User: How can a small helical binder cover a surface where greasy aromatic side chains lie among charged ones? The target is tetratricopeptide repeat domain 32 from Gnathostomata.

Target sequence: MAVPRGRERGESPAALAMAQARFARGDFTEARELYSAFIGQCASHRSKCSPEDLATAYNNRGQTKYFSVDFYEAMDDYTSAIEILPNFEVPYYNRGLIRYRLGKVVWFFTFLFFV

Starting binder: SSRRALAALFQRLLDAAQEEQLRLEAAEFRARRRRGESIDDILDEEARSEARFDRLMGQLIEAFRRDDPEGVLRILEPFPRARRVFLEYLEEQR

The two are predicted to dock like this:
Amino acid sequence: MAVPRGRERGESPAALAMAQARFARGDFTEARELYSAFIGQCASHRSKCSPEDLATAYNNRGQTKYFSVDFYEAMDDYTSAIEILPNFEVPYYNRGLIRYRLGKVVWFFTFLFFV
Amino acid sequence: SSRRALAALFQRLLDAAQEEQLRLEAAEFRARRRRGESIDDILDEEARSEARFDRLMGQLIEAFRRDDPEGVLRILEPFPRARRVFLEYLEEQR
């Protein structure tokens, strides 16, 4: 069973490192809040965040939403990561995983109804 | 073949086909980006690819409803691992 892929950088800002540590422990709610705070700081234009860090934050926040079964919100975050760092395929793979898993529920119910 | 056994088989086929399709789409993403295709164009083609996959899955369900193993094999042609799962199932039924 394929699972979503994270993005990790060794020189991440402290806020990202903290969020990633929370994620690794399975504290998805707190990790999501920390990723959201980082993203908000980047939007202010006063924060010094690279496109790589911002794409990482979006992709990894999407992972927190995936494990919380907030699939459409996760897809939005993955799409944002793609738009920021367009040659990196990890969030594209993760977005595709959601699309096909959502379809699996529909097709399983369809099978049960018609067969 | 109980209904439970058929549902379990369908689940295995669906899992394999979805995984195969996802791997293909991810590999194509990199190739298309290297060729300079825009993200918007790639996402538009992804939607069409998903629609085609959905049509195949609908056809697959109909083939199961009709008890048409030849139809199942034909529909699974693009999905070698899923096709192999079904062939093994057919061999077990003999």
């Amino acid at each position: 069973m394929a699972v979503p892929r994270g993005r990790e950088r060794g020189e991440s800002p402290a806020a990202l490192a903290m969020a990633q540590a929370r994620f690794a422990r399975g504290d998805f709610t707190e990790a999501r809040e920390l990723y959201s705070a980082f993203i908000g700081q980047c939007a202010s234009h006063r924060s010094k965040c690279s496109p790589e860090d911002l794409a990482t934050a979006y992709n990894n926040r999407g992972q927190t939403k995936y494990f919380s079964v907030d699939f459409y919100e996760a897809m939005d975050d993955y799409t944002s990561a793609i738009e920021i760092l367009p040659n990196f395929e990890v969030p594209y793979y993760n977005r595709g995983l959601i699309r096909y898993r959502l379809g699996k529920v529909v097709w399983f119910f369809t099978f049960l109804f018609f067969v | 073949s109980s209904r439970r056994a058929l549902a379990a088989l369908f689940q295995r086929l669906l899992d394999a086909a979805q995984e195969e399709q996802l791997r293909l789409e991810a590999a194509e993403f990199r190739a298309r980006r290297r060729r300079g295709e825009s993200i918007d164009d790639i996402l538009d083609e992804e939607a069409r690819s998903e629609a085609r996959f959905d049509r195949l899955m609908g056809q697959l369900i109909e083939a199961f409803r009709r008890d048409d193993p030849e139809g199942v094999l034909r529909i699974l042609e693009p999905f070698p691992r899923a096709r192999r799962v079904f062939l093994e199932y057919l061999e077990e039924q003999r």

Reply: It has to bury nonpolar surface while leaving charges with partners or water. The binder's first two helices span the site, from target E89, R95 and R99 to target W107, F108 and F111. Every structure here, and every gain, loss or neutral effect, is a computational estimate rather than a measurement. Each mutant is compared with the template, the best design so far.

User: What does F29W/F53M/F64M do?

Reply: It is predicted to diminish binding sharply, and no reliable pose emerges. In the template, F29 touches target E89 and Y92, while F64 meets target F111 and V115. Extra bulk at 29 or a lost ring at 64 could be responsible.

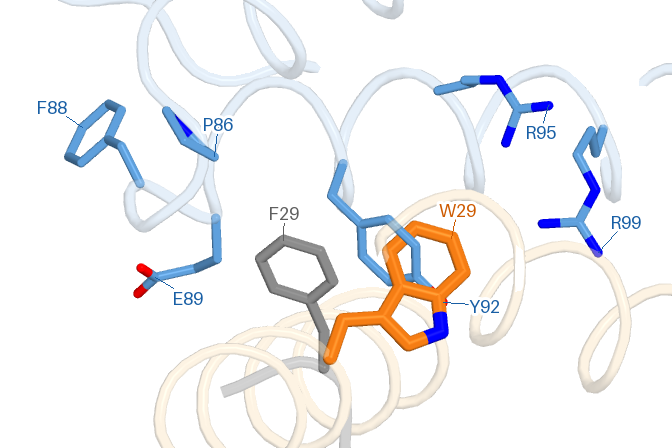
F29W on the template's pose near target E89 and Y92, with the old side chain gray, the new one orange and target residues blue. In every panel, a dashed line is a polar contact in that particular model; only those that persist from model to model count as bonds in the text.

User: And M57A/R65L, in helix 2?

Reply: The pair is predicted to be strongly deleterious. Its placement is uncertain, but alanine probably cannot replace M57's cover over target W107. R65 only grazes the target.

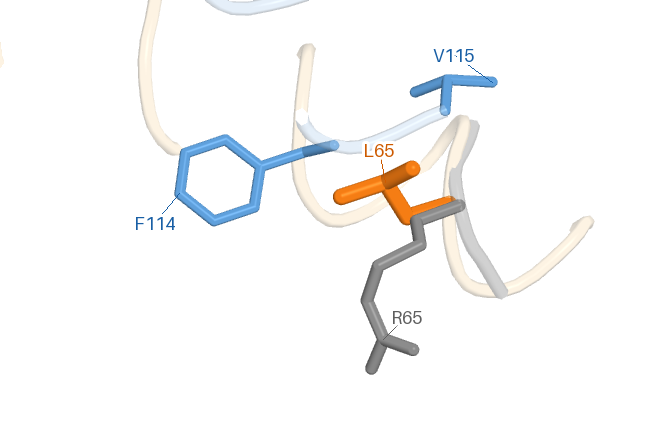
R65L on the template's pose, beside target F114 and V115.

User: What about Q11S/A26L/V85I?

Reply: This is predicted to boost binding, and becomes the template. S11 keeps the contact with target F108, which binder F10 now also reaches. L26 extends to target E89, while I85 has no steady contact. Closer packing along helix 1 may explain the gain.

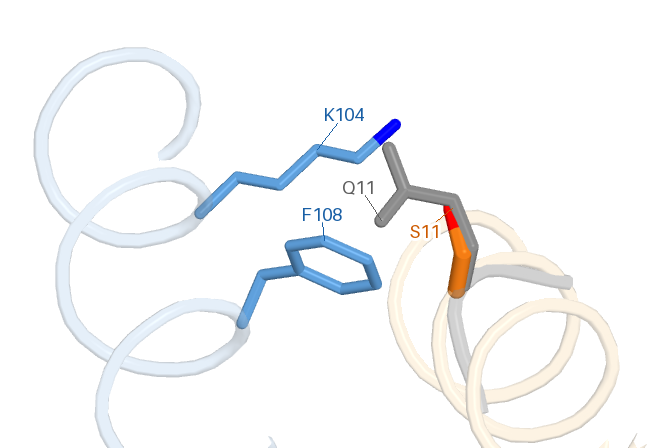
Q11S with target K104 and F108.

User: How does I39V/L43D fare?

Reply: It is predicted to be beneficial, and both replacements are carried forward. Position 43 trades nonpolar contact with target Y92 for a salt bridge to target R95, and V39 stays against target P86. Binder R33 also pairs with target E89. Better charge matching plausibly outweighs binder R30's new proximity to the like-charged target R5.

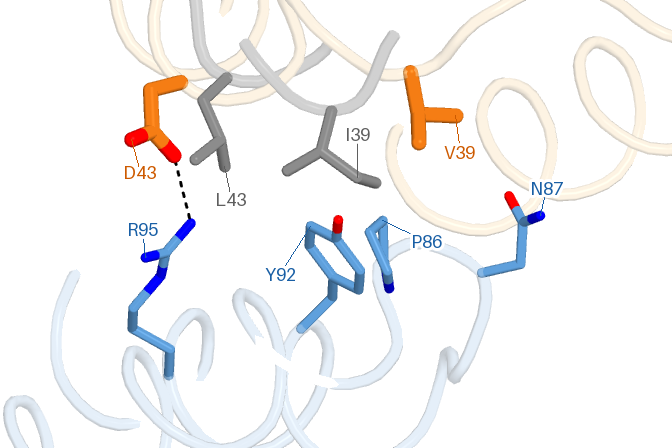
I39V/L43D, with the old binder on the new pose, near target P86, Y92 and R95.

User: What happens with F10E/D43E/E50N?

Reply: A large predicted loss of binding follows, with no dependable pose. F10 sits among target W107, F108 and F111, where burying a carboxylate would be costly. The other replacements also alter the salt-bridge partners of target R95 and R99.

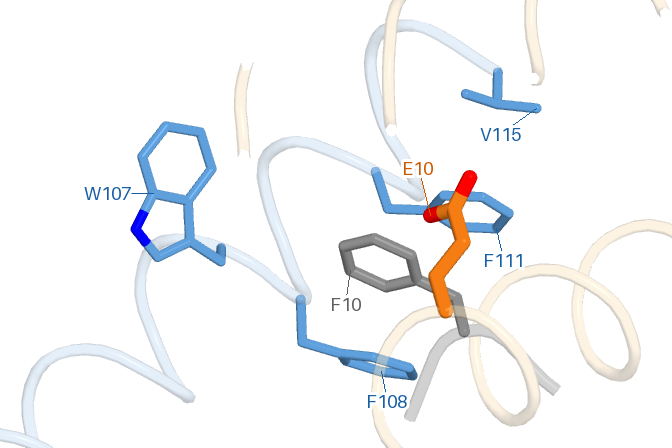
F10E on the template's pose, among target W107, F108 and F111.

User: And L22K/R33L/D43H?

Reply: These are predicted to diminish binding greatly. The salt bridges from R33 to target E89 and from D43 to target R95 both disappear. K22 brings a charge beside target Y93 and L97, a patch that probably suits leucine better.

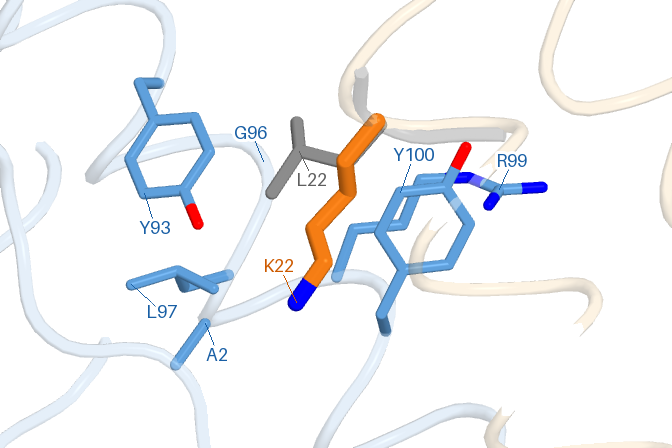
L22K near target Y93, G96, L97 and Y100.

User: What does G58E/V72I do?

Reply: It is predicted to be neutral, so the template stays. E58 rests against target W107, which glycine hardly reaches, and I72 in helix 3 has no steady target contact. An added contact need not bring a gain.

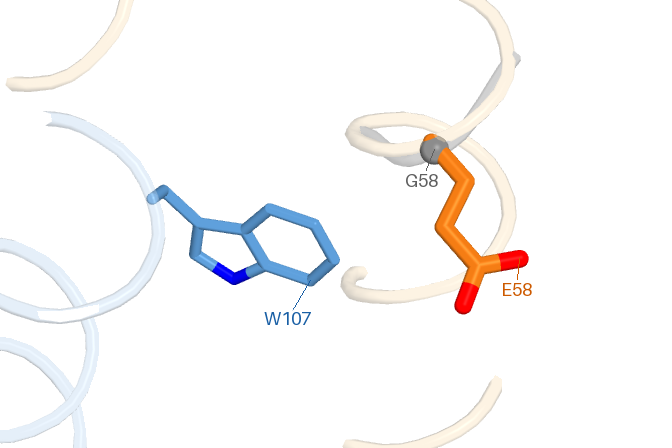
G58E beside target W107.

User: How about E25A/G58T?

Reply: This mutant is predicted to be highly deleterious, and its pose is unresolved. Alanine cannot supply E25's salt bridge to target R99 or its hydrogen bond to target Y100. Threonine's branched side chain may also sit poorly in helix 2.

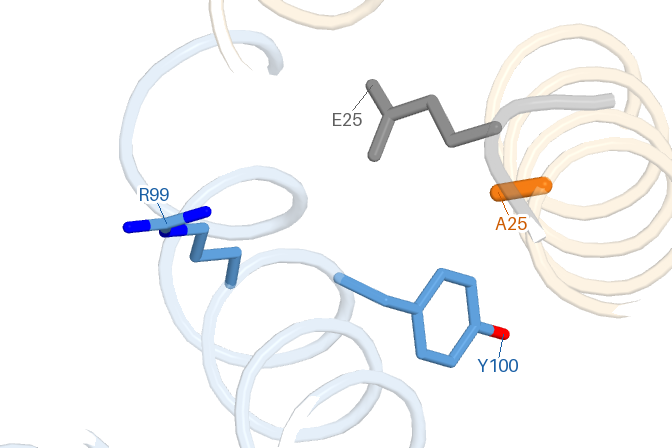
E25A with target R99 and Y100.

User: What about F10I/Q18Y/L26Y, all in helix 1?

Reply: Together they are predicted to diminish binding steeply. Both tyrosines form hydrogen bonds to the target backbone, but Y18 gives up glutamine's contact with target K104, and binder I10 and L14 no longer reach target W107. The larger rings may unsettle the helix's fit.

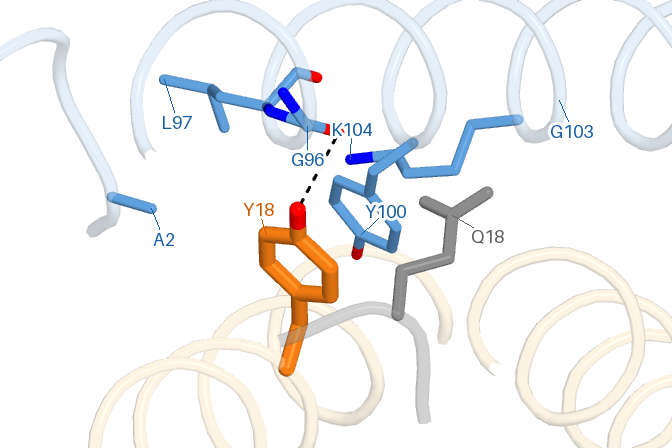
Q18Y near target G96, L97, Y100 and K104.

User: And F10L/F53Y/I61E?

Reply: The combination is predicted to be very deleterious, with no trustworthy pose. I61 lies against target W107, T110 and F111, so glutamate would put a charge on a largely nonpolar surface. Leucine at 10 offers that aromatic cluster less area, and F53Y alters a contact with target Y100.

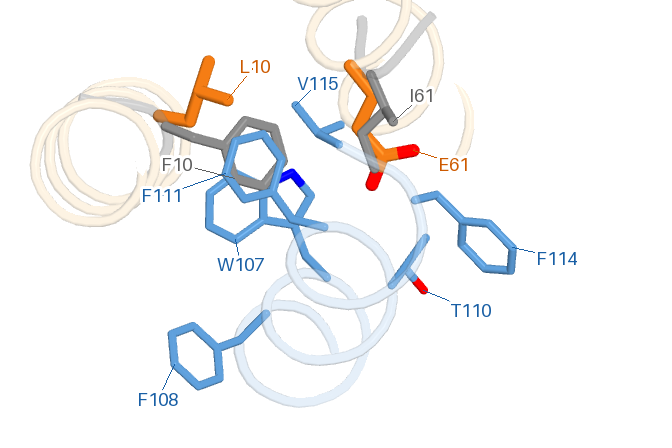
I61E and F10L on the template's pose, around target W107, F108 and F111.

User: How does R3V/A7G/R65L fare?

Reply: It is predicted to diminish binding severely, leaving the binder's position uncertain. Valine cannot make R3's hydrogen bond to the backbone of target L112. Glycine removes the methyl group touching target F108 and F111, and may loosen the helix.

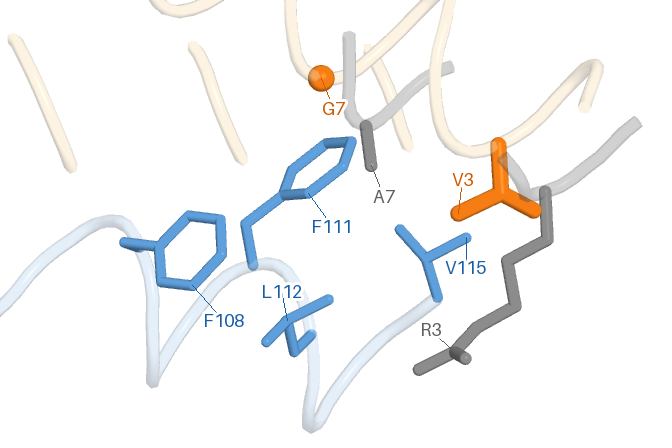
R3V/A7G on the template's pose, near target F108, F111 and L112.

User: What happens with F29N/G58P?

Reply: This pair is predicted to boost binding, and it becomes the template. N29 gives up phenylalanine's contacts with target N87, E89 and Y92, but binder L26 and R33 now reach Y92, perhaps using the vacated space. P58 meets target W107, although binder F10 loses it. Proline often disrupts helices, so the contacts explain this result only partly.

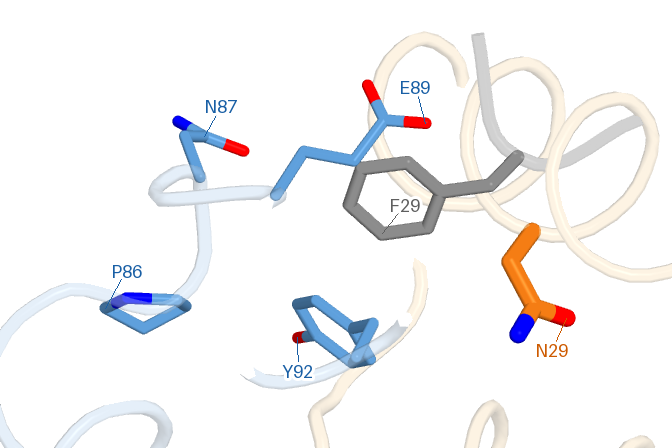
F29N near target N87, E89 and Y92.

User: And E46F/I61F?

Reply: These are predicted to be strongly deleterious. The pose shifts, and F46 touches target Y92 in place of glutamate's salt bridges to target R95 and R99. F61 adds target W107 and V115, while binder F10 and S11 lose target F108. The added aromatic contact apparently cannot compensate.

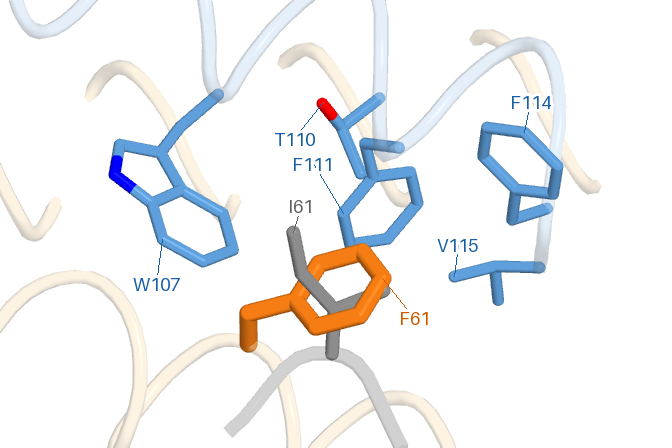
I61F among target W107, T110, F111 and V115.

User: What about Q18I/E46W/E50D?

Reply: Binding is predicted to diminish markedly. D50 keeps a salt bridge to target R99, but W46 merely leans on that arginine and loses glutamate's ion pairs. I18 cannot hydrogen-bond to the backbone of target Y100. Lost polar pairing seems the likeliest cause.

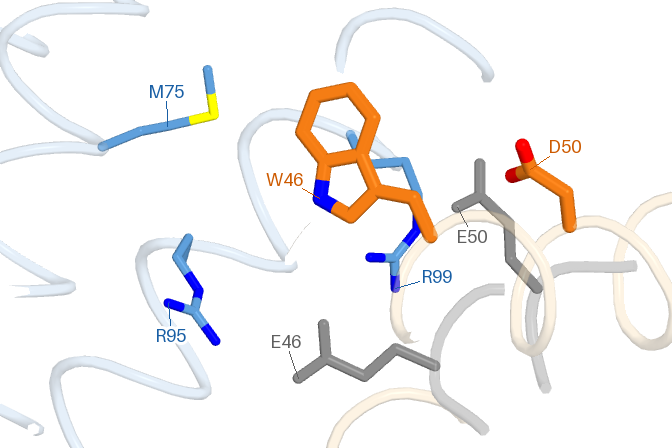
E46W/E50D, with the old binder on the new pose, near target R95 and R99.

User: What does R33I/D54K do?

Reply: It is predicted to be deleterious. I33 touches target N87 and Y92 but cannot pair with target E89. K54 stays against target W107 without aspartate's hydrogen bond. Either lost interaction could matter.

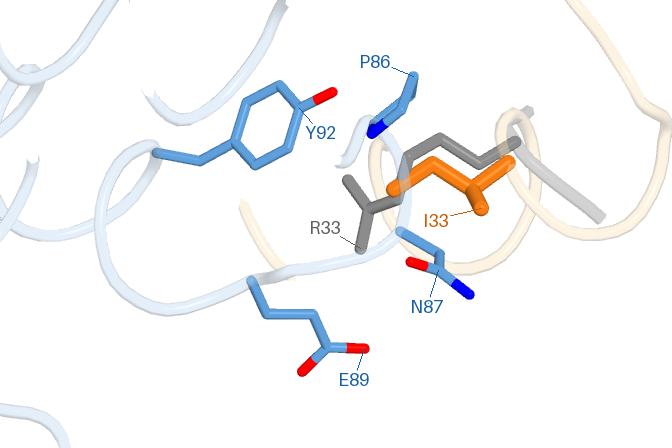
R33I near target N87, E89 and Y92.

User: And L14Y/E25A/R33S?

Reply: This mutant is predicted to diminish binding. Y14 gains hydrogen bonds to the target backbone at Y100 and K104, and S33 gains one to target N87. These apparently do not repay the lost salt bridges from E25 to target R99 and from R33 to target E89.

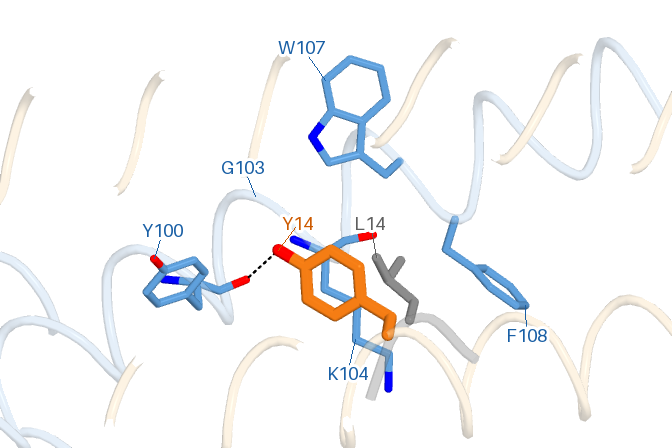
L14Y near target Y100, K104 and W107.

User: How about D15E/L22K/R65V?

Reply: It is predicted to be severely deleterious, with no credible pose. Lysine again replaces the leucine nestled against target Y93, G96, L97 and Y100, a plausible cause. D15E also lengthens the partner of target K104, so blame cannot be assigned to one replacement.

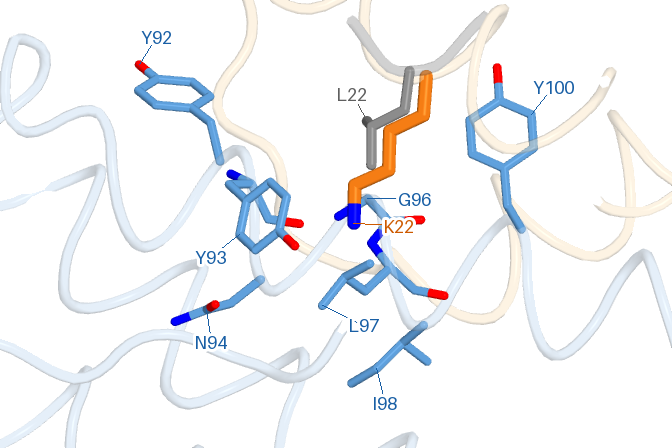
L22K on the template's pose, near target Y93, G96, L97 and Y100.

User: Which design is best overall, and what does this target want?

Reply: The best carries Q11S/A26L/F29N/I39V/L43D/G58P/V85I. It is predicted to bind far better than the start, with a confidently modelled interface.

Final binder: SSRRALAALFSRLLDAAQEEQLRLELAENRARRRRGESVDDIDDEEARSEARFDRLMPQLIEAFRRDDPEGVLRILEPFPRARRIFLEYLEEQR

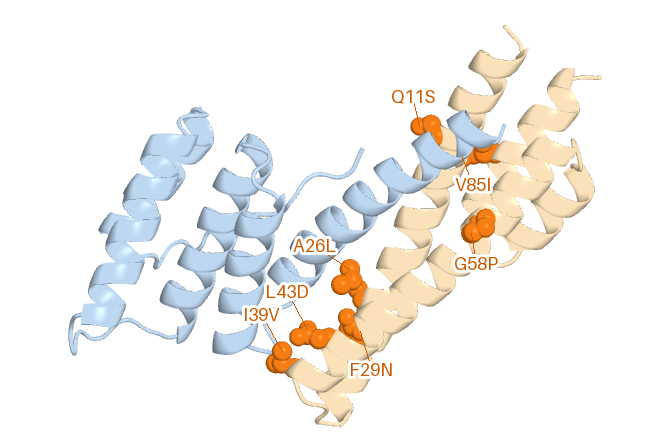
The final complex, with the target pale blue, the binder pale orange and side chains that differ from the start as orange spheres.

The predictions favor nonpolar cover at the aromatic end: binder A7, F10, M57, P58, I61 and F64 around target W107, F108 and F111. In the middle, they favor leucines at binder 22 and 26, against target Y92, Y93 and L97, with hydrogen-bonding side chains at binder 18 and 54 for target Y100 and W107.

They also favor matched charges: acidic binder residues at 25, 43, 46 and 50 for target R95 and R99, D15 for target K104, and arginines at 30 and 33 for target E89. Binder position 29 does not appear to need a ring.

The predictions argue against charges at binder 10, 22 or 61, and against trading salt bridges for hydrophobic bulk. Because the replacements come in groups, these preferences are inferred from patterns, and none is established for a single residue.